# Fitting a minibinder to an archaeal HEPN domain

The surface this binder covered, on a HEPN domain-containing protein from Archaea, was mostly helical. A band of arginines and lysines ran through it, with an exposed phenylalanine to one side and two neighbouring tyrosines to the other. The 93-residue minibinder laid two helices against it.

Target sequence: MIDIMDWSECEIKFIKRVEIDPSRIQFLVRASELRIKNLAEKKTTKENVSFVIEGFYEAIKELLSALLLKNGLRSKNHQCLISFFYKTYPKYEKEAYLIGRMSYLRNRLNYYGDLIEFEFYEKNKEEFNNIINLLKKLISN

Starting binder sequence: QSKEEVERLMDRFEQVFQYPEDYLDDALEEVRYAISKIKKPLEDDDDDDDDDDGDDAEEYREILAYLEELEELLEAIRAFLREFFRALDRALQ

Computed backbone of the complex, before any changes:
Amino acid sequence: MIDIMDWSECEIKFIKRVEIDPSRIQFLVRASELRIKNLAEKKTTKENVSFVIEGFYEAIKELLSALLLKNGLRSKNHQCLISFFYKTYPKYEKEAYLIGRMSYLRNRLNYYGDLIEFEFYEKNKEEFNNIINLLKKLISN
Amino acid sequence: QSKEEVERLMDRFEQVFQYPEDYLDDALEEVRYAISKIKKPLEDDDDDDDDDDGDDAEEYREILAYLEELEELLEAIRAFLREFFRALDRALQ
Repeated sequence: MIDIMDWSECEIKFIKRVEIDPSRIQFLVRASELRIKNLAEKKTTKENVSFVIEGFYEAIKELLSALLLKNGLRSKNHQCLISFFYKTYPKYEKEAYLIGRMSYLRNRLNYYGDLIEFEFYEKNKEEFNNIINLLKKLISN
Repeated sequence: QSKEEVERLMDRFEQVFQYPEDYLDDALEEVRYAISKIKKPLEDDDDDDDDDDGDDAEEYREILAYLEELEELLEAIRAFLREFFRALDRALQ
């Protein structure tokens, strides 16, 4: 079910080399921070949890995009953002699989209308913030 | 098996429609980045014009209005695509 895309396939089919744009990297980080700030303005409930999970995933996707751009890369396929992270930082394998699961659940929501369970949020909410902080640190290095 | 065939079809739909959304997300990022770059000079401006930039500020405000309208349109298209895909899923059940 959660199958991280192979980096060799990503690199051949979907990855472009681009000039590093520090202003865009900063923009992506700040966009991610704004999303998280806006999510924190409301209490998470069973009724809104699917939007909260989507918001966390969008923030993580912006940070992954910034991380790729720091390495002179952009991806035509957003699954390859996760593949890059998994390949480049193998010690954070658990984090990569959680991001992959969030991507899967977000796609189920958006294309099939499958609501995300509140239990998934409750079990993982601290780790979402840990991943965001981790990615911001990796981008700063 | 019909269950296996339905699962394969759903996988194909997800692949086909995910790529158009990725392109929309990329376009939205470009528009939002452009907005951020234009807003920065406008925010740094006082009520008083610094240079002879009254005409320049008007041009920037006009471009910003177009970009914000484009952002709104792209978001609406993305929302439409998601609703369309959900309708397709309901029809296949």

All structures and outcomes here were predicted by a model, and none was measured in an experiment. Each design was made from the running best and compared with it.

## Helix 1 and the basic band

The first design, E30Y, scored far below the starting binder. The binder's Glu30 had formed salt bridges with the target's Arg24 and Arg74, and with tyrosine there the model could not place the binder reliably. A neutral ring cannot balance two positive charges, which probably contributed.

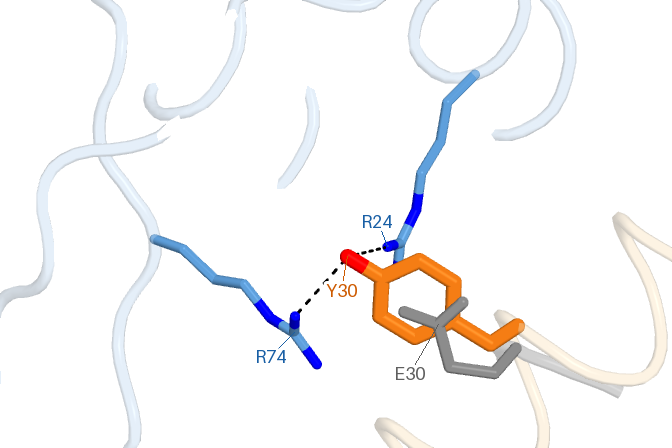
E30Y beside the target's Arg24 and Arg74, with the old side chain in gray, the new one in orange and target residues in blue. Each close-up shows one of several predicted models, with close polar atoms joined by dashes; only those that persist from model to model count as bonds in the text.

M10E/D22L also came out far behind in the prediction, with no trustworthy placement. The binder's Met10 had rested against the target's Tyr112, while Asp22 had hydrogen-bonded to His78, including its backbone. Leucine's side chain cannot make such bonds, and glutamate is a less natural partner for a ring, so either replacement could have been responsible.

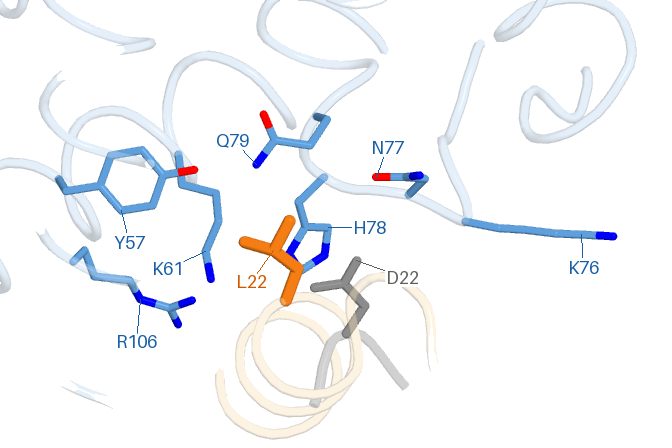
D22L, laid onto the earlier design's pose, near target residues including Lys76, Asn77 and His78.

## Around Phe27 and the tyrosine pair

M10I/K40E scored level with the running best. The binder's Ile10 lost methionine's contact with the target's Tyr112, and position 40 had no lasting target contact with either charge. The Met10 contact therefore seemed dispensable.

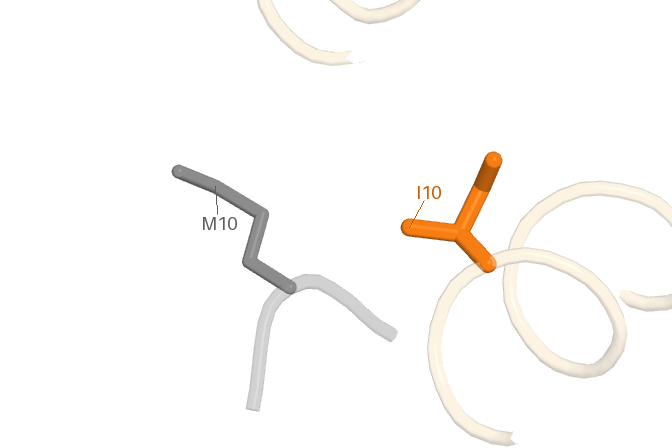
M10I, with the old binder laid onto the new pose and no target residue close enough to draw.

F17M/Y33F left the modelled interaction essentially unchanged. The binder's Met17 lay against the target's Tyr111, which Phe17 had only grazed. Phe33 kept tyrosine's contacts with the target's Ser23, Arg24 and Phe27 but lost the hydrogen bonds to Asp21 and the Arg24 backbone. The ring may have mattered more than its hydroxyl, unless Met17 offset a loss. The starting binder remained the running best.

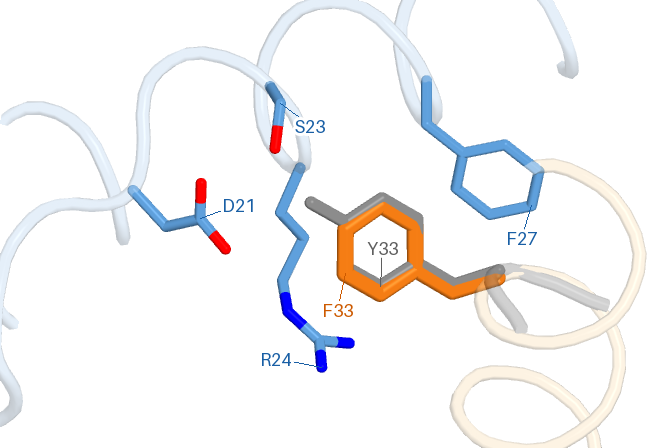
Y33F among the target's Asp21, Ser23, Arg24 and Phe27.

S36F/R82F came out ahead in the prediction and became the running best. On helix 1, Ser36 had touched only the target's Phe27, whereas Phe36 also reached Gln26 and Arg30. On helix 2, Arg82 had formed a salt bridge with the target's Glu54 but sat near the like-charged Arg106. Phe82 gave up both, stayed against Asn110 and added Tyr111.

The binder's Phe17 and Gln18 also settled against Tyr111, while the Met10 contact and backbone hydrogen bonds from Asp22 and Arg86 disappeared. Covering exposed aromatic surface and relieving repulsion were plausible benefits, but neither replacement was tested alone.

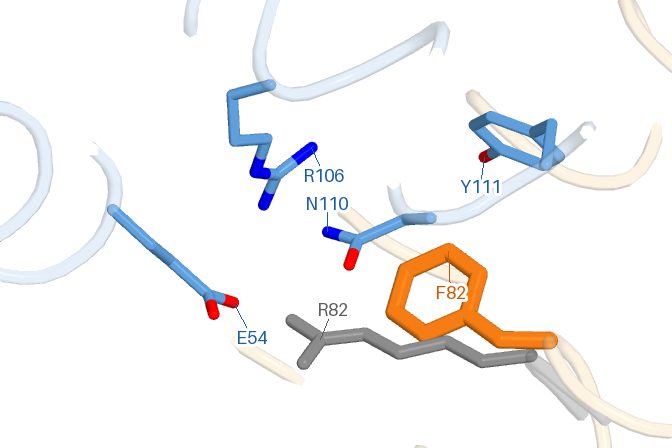
R82F near the target's Glu54, Arg106, Asn110 and Tyr111.

E21Y was predicted to weaken binding greatly. The binder's Glu21 had made a salt bridge with the target's Arg106 and a hydrogen bond to Tyr111. Tyrosine lost both, instead lying against Asn110 and Tyr111 and bonding to the Asn110 backbone. The binder's Asp25 picked up Arg106 but approached the acidic Glu58, while Phe82 left Tyr111 and Phe85 left Tyr112. The new ring apparently disturbed its neighbours as well as removing a well-placed charge.

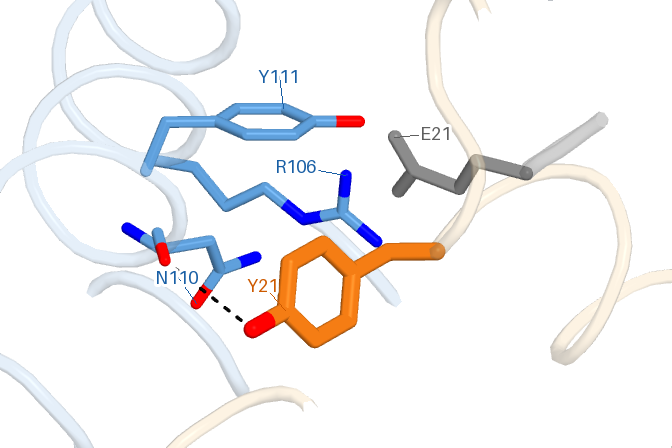
E21Y beside the target's Arg106, Asn110 and Tyr111.

With F36V/F85L, the modelled interaction got weaker. The binder's Val36 kept the target's Phe27 but fell short of Gln26 and Arg30, and Leu85 kept Tyr111 but lost Tyr112. Phe17 and Gln18 also came away from Tyr111. Both new side chains were still hydrophobic, which suggested that size and shape mattered at one or both sites.

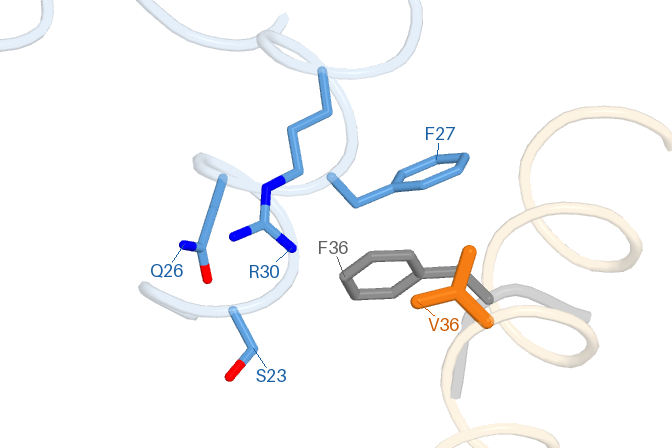
F36V facing the target's Ser23, Gln26, Phe27 and Arg30.

## The middle of helix 1

D22N scored far below the running best. By then the binder's Asp22 lay against the target's Lys76, whereas Asn22 merely brushed His78. Further away, Phe82 lost Tyr111, Phe85 lost Tyr112, and Arg86 lost its hydrogen bond to the Asn110 backbone. Asparagine is nearly the same size as aspartate, so the negative charge probably helped seat the binder on this basic surface. That reading also fitted the earlier design containing Leu22.

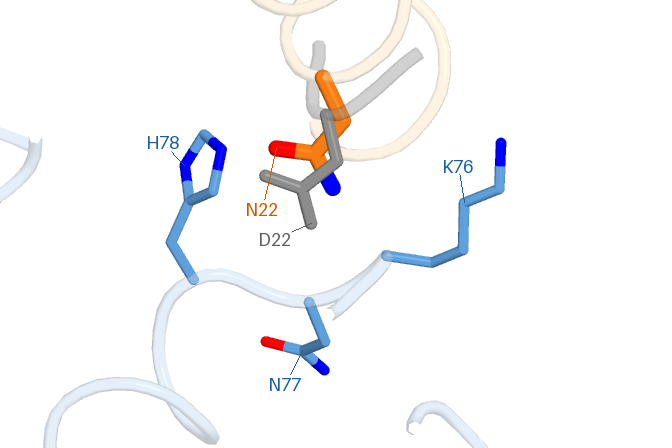
D22N near the target's Lys76, Asn77 and His78.

E29G/E30F came out behind in the prediction. Both binder glutamates had formed salt bridges with the target's Arg24 and Arg74, and Glu29 had also touched Leu28. Gly29 made only glancing contact with Arg24 and Phe27, and Phe30 with Arg24. The arginines thus lost both acidic partners, and glycine may also have loosened the helix. The contacts did not explain why the drop was milder than for E30Y, though that design had a different parent.

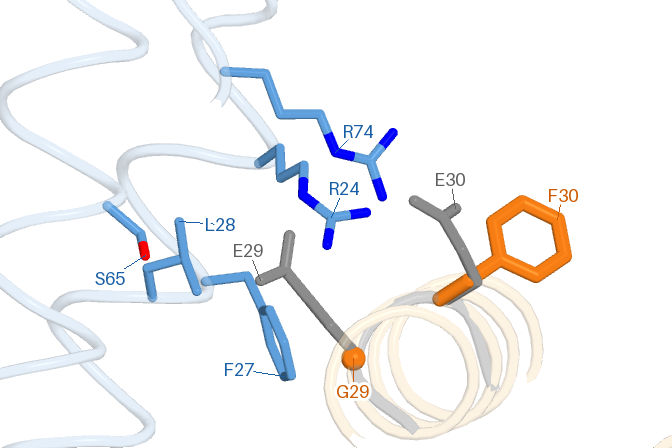
E29G/E30F with target residues including Arg24, Phe27, Leu28 and Arg74.

## Helix 2 and positions away from the target

F82L/F85Y was predicted to weaken binding. The binder's Leu82 still touched the target's Asn110 and Tyr111, and Tyr85 still touched Tyr111 and Tyr112. Only Arg86 lost a contact, with Tyr112, so the contacts explained little. Leucine may have covered the surface less well than a flat ring, or the added hydroxyl may have fitted poorly.

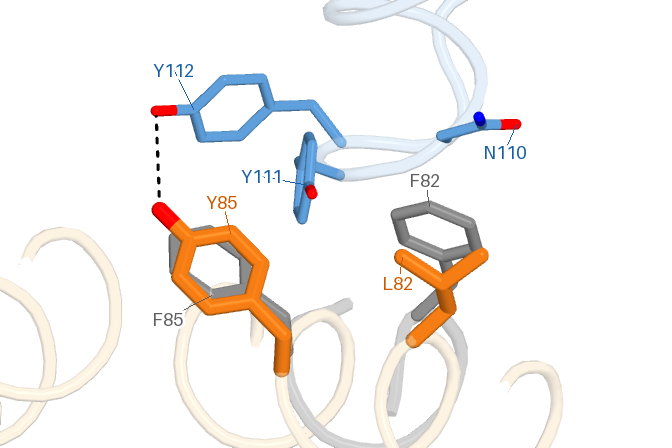
F82L/F85Y against the target's Asn110, Tyr111 and Tyr112.

E68Q scored above the running best and took its place, with Phe36 and Phe82 retained. Neither glutamate nor glutamine at this helix 2 position made lasting contact with the target, so the contacts did not account for the gain. Removing a charge from a very acidic binder might have eased repulsion within its own fold.

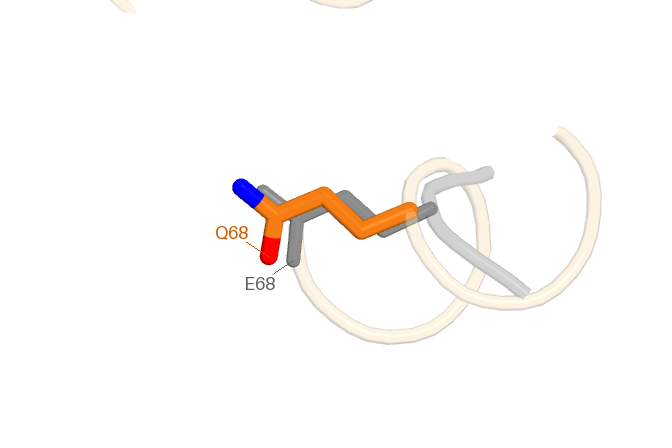
E68Q, with no target residue close enough to draw.

For Y23D/E72A, the modelled interaction got much weaker. Neither binder position had a persistent target contact before or after, so the cause was not evident at the interface. One possibility was that trading Tyr23 for a small, charged residue removed internal support, although Ala72 could also have contributed.

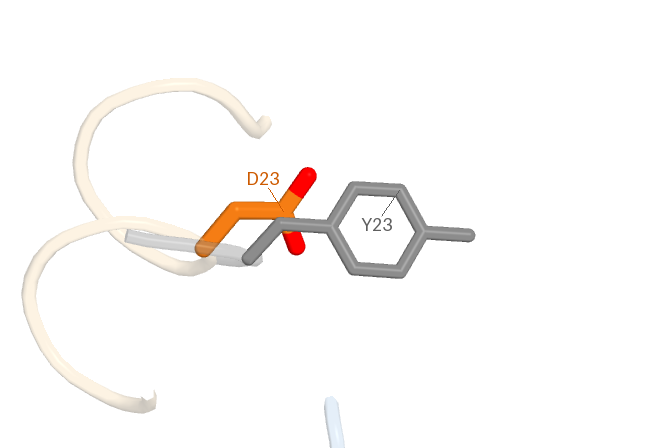
Y23D, with no target residue near enough to be shown.

## Along the length of helix 1

E30R/F36Y came out behind the running best in the prediction. The binder's Arg30 put a positive charge beside the target's Arg24 and Arg74, turning salt bridges into likely repulsion, although the binder's Asp26 gained a bridge to Arg74. Tyr36 kept the target's Phe27 but lost Gln26 and Arg30, and the binder's Arg32 slipped off Phe27. Either replacement could have been costly.

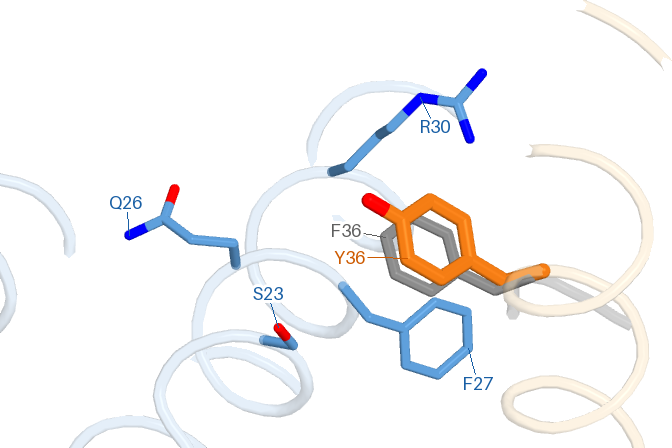
F36Y in the E30R/F36Y design, near the target's Ser23, Gln26, Phe27 and Arg30.

Y19G scored far below the running best. The binder's Tyr19 had touched the target's Phe14 in the starting design, but no longer held any regular target contact. Gly19 made a backbone hydrogen bond to the target's Tyr111, while Gln18 lost that residue and Glu21 lost both Tyr111 and Arg106. New contacts appeared from the binder's Arg12 to the target's Glu9, and from Gln15 to Asp3 and Asn77. This pattern suggested a shifted binder, perhaps because flexible glycine could not hold the local shape as tyrosine had.

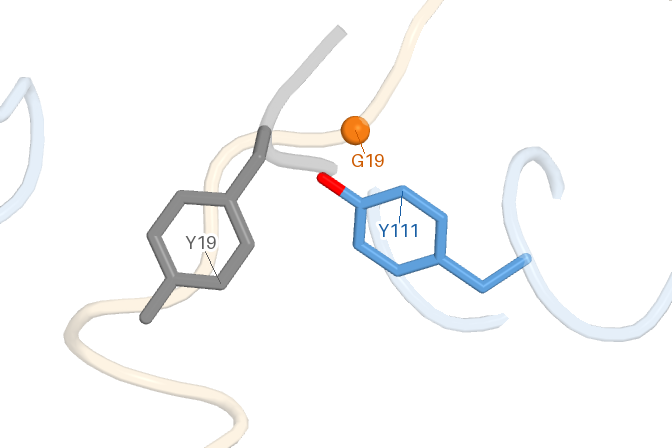
Y19G near the target's Tyr111, with the old binder laid onto the new pose.

M10I/F36Y made the modelled interaction weaker. The binder's Ile10 gave up only a faint contact with the target's Tyr112, which Phe85 also lost. Tyr36 again touched Phe27 without Gln26 or Arg30. Because M10I had been tolerated in an earlier design, the extra hydroxyl at position 36 was the likelier cause, though it was never tested alone.

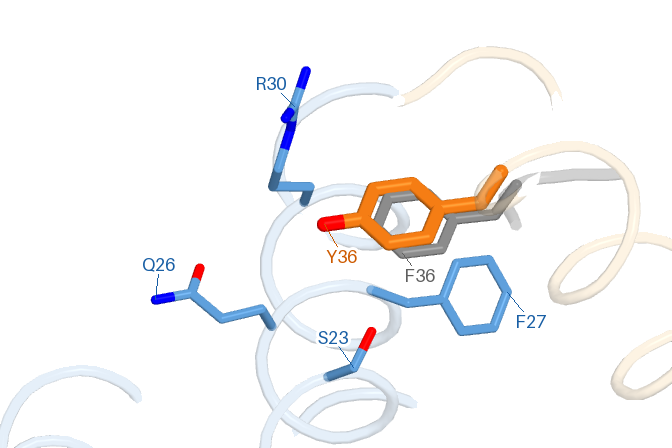
F36Y in the M10I/F36Y design, beside the target's Ser23, Gln26, Phe27 and Arg30.

D25Y/F36M fell far behind in the prediction, and the model found no dependable arrangement for the complex. The binder's Asp25 had formed a salt bridge with the target's Lys61, and Phe36 had covered Gln26, Phe27 and Arg30. A bulky neutral ring in a charged region and a flexible chain in place of a flat ring were both plausible liabilities.

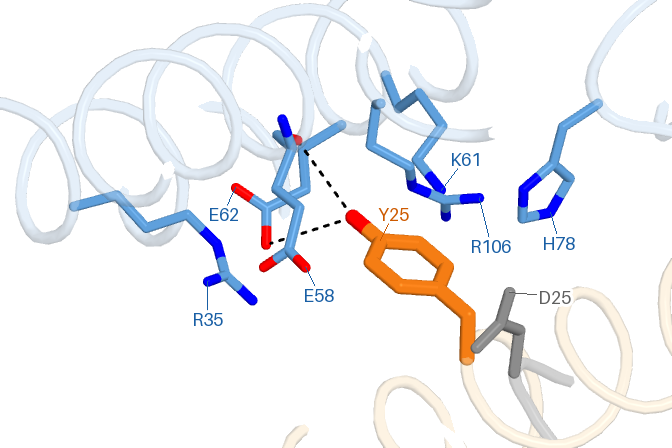
D25Y among target residues including Glu58, Lys61, His78 and Arg106.

## The whole interface

The best design overall carried S36F/E68Q/R82F. It scored far above the starting binder, and its interface was predicted with confidence.

Final binder sequence: QSKEEVERLMDRFEQVFQYPEDYLDDALEEVRYAIFKIKKPLEDDDDDDDDDDGDDAEEYREILAYLQELEELLEAIRAFLFEFFRALDRALQ

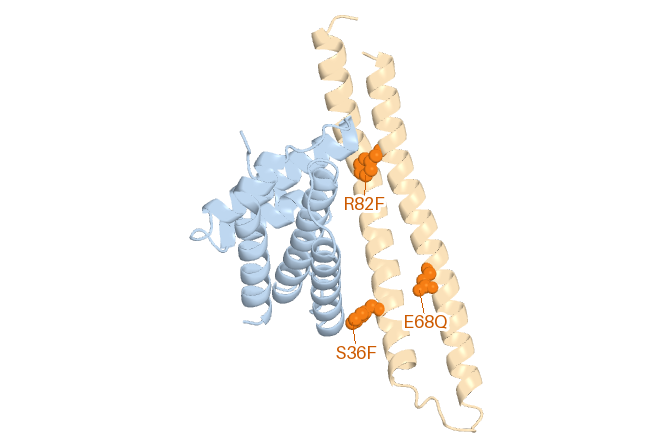
The final complex, with the target in pale blue, the binder in pale orange and the side chains that differ from the start as orange spheres.

Across the basic band, the predictions favored acidic side chains on helix 1: Glu21 for the target's Arg106, Asp25 for Lys61, and Glu29 and Glu30 for Arg24 and Arg74. Asp22 belonged with them, since even asparagine fared badly there. The evidence was clearest at positions 21, 22 and 30, which were each changed alone.

On either side, they favored aromatic rings. Phe36 and a ring at position 33 covered the target's Phe27, while Phe82 and Phe85 met the Asn110 to Tyr112 stretch, supported by the binder's Glu14, Phe17, Gln18, Arg86 and Asp89. Designs with smaller side chains at 36, 82 or 85, or tyrosine at 36 or 85, scored lower, though always with a second replacement present.

The predictions argued against neutralizing or reversing the interface acids, putting glycine at 19, or treating residues without target contacts as free to change. For this target they favored an acidic helix flanked by phenylalanines, with Tyr19 and Tyr23 left in place and glutamine at 68.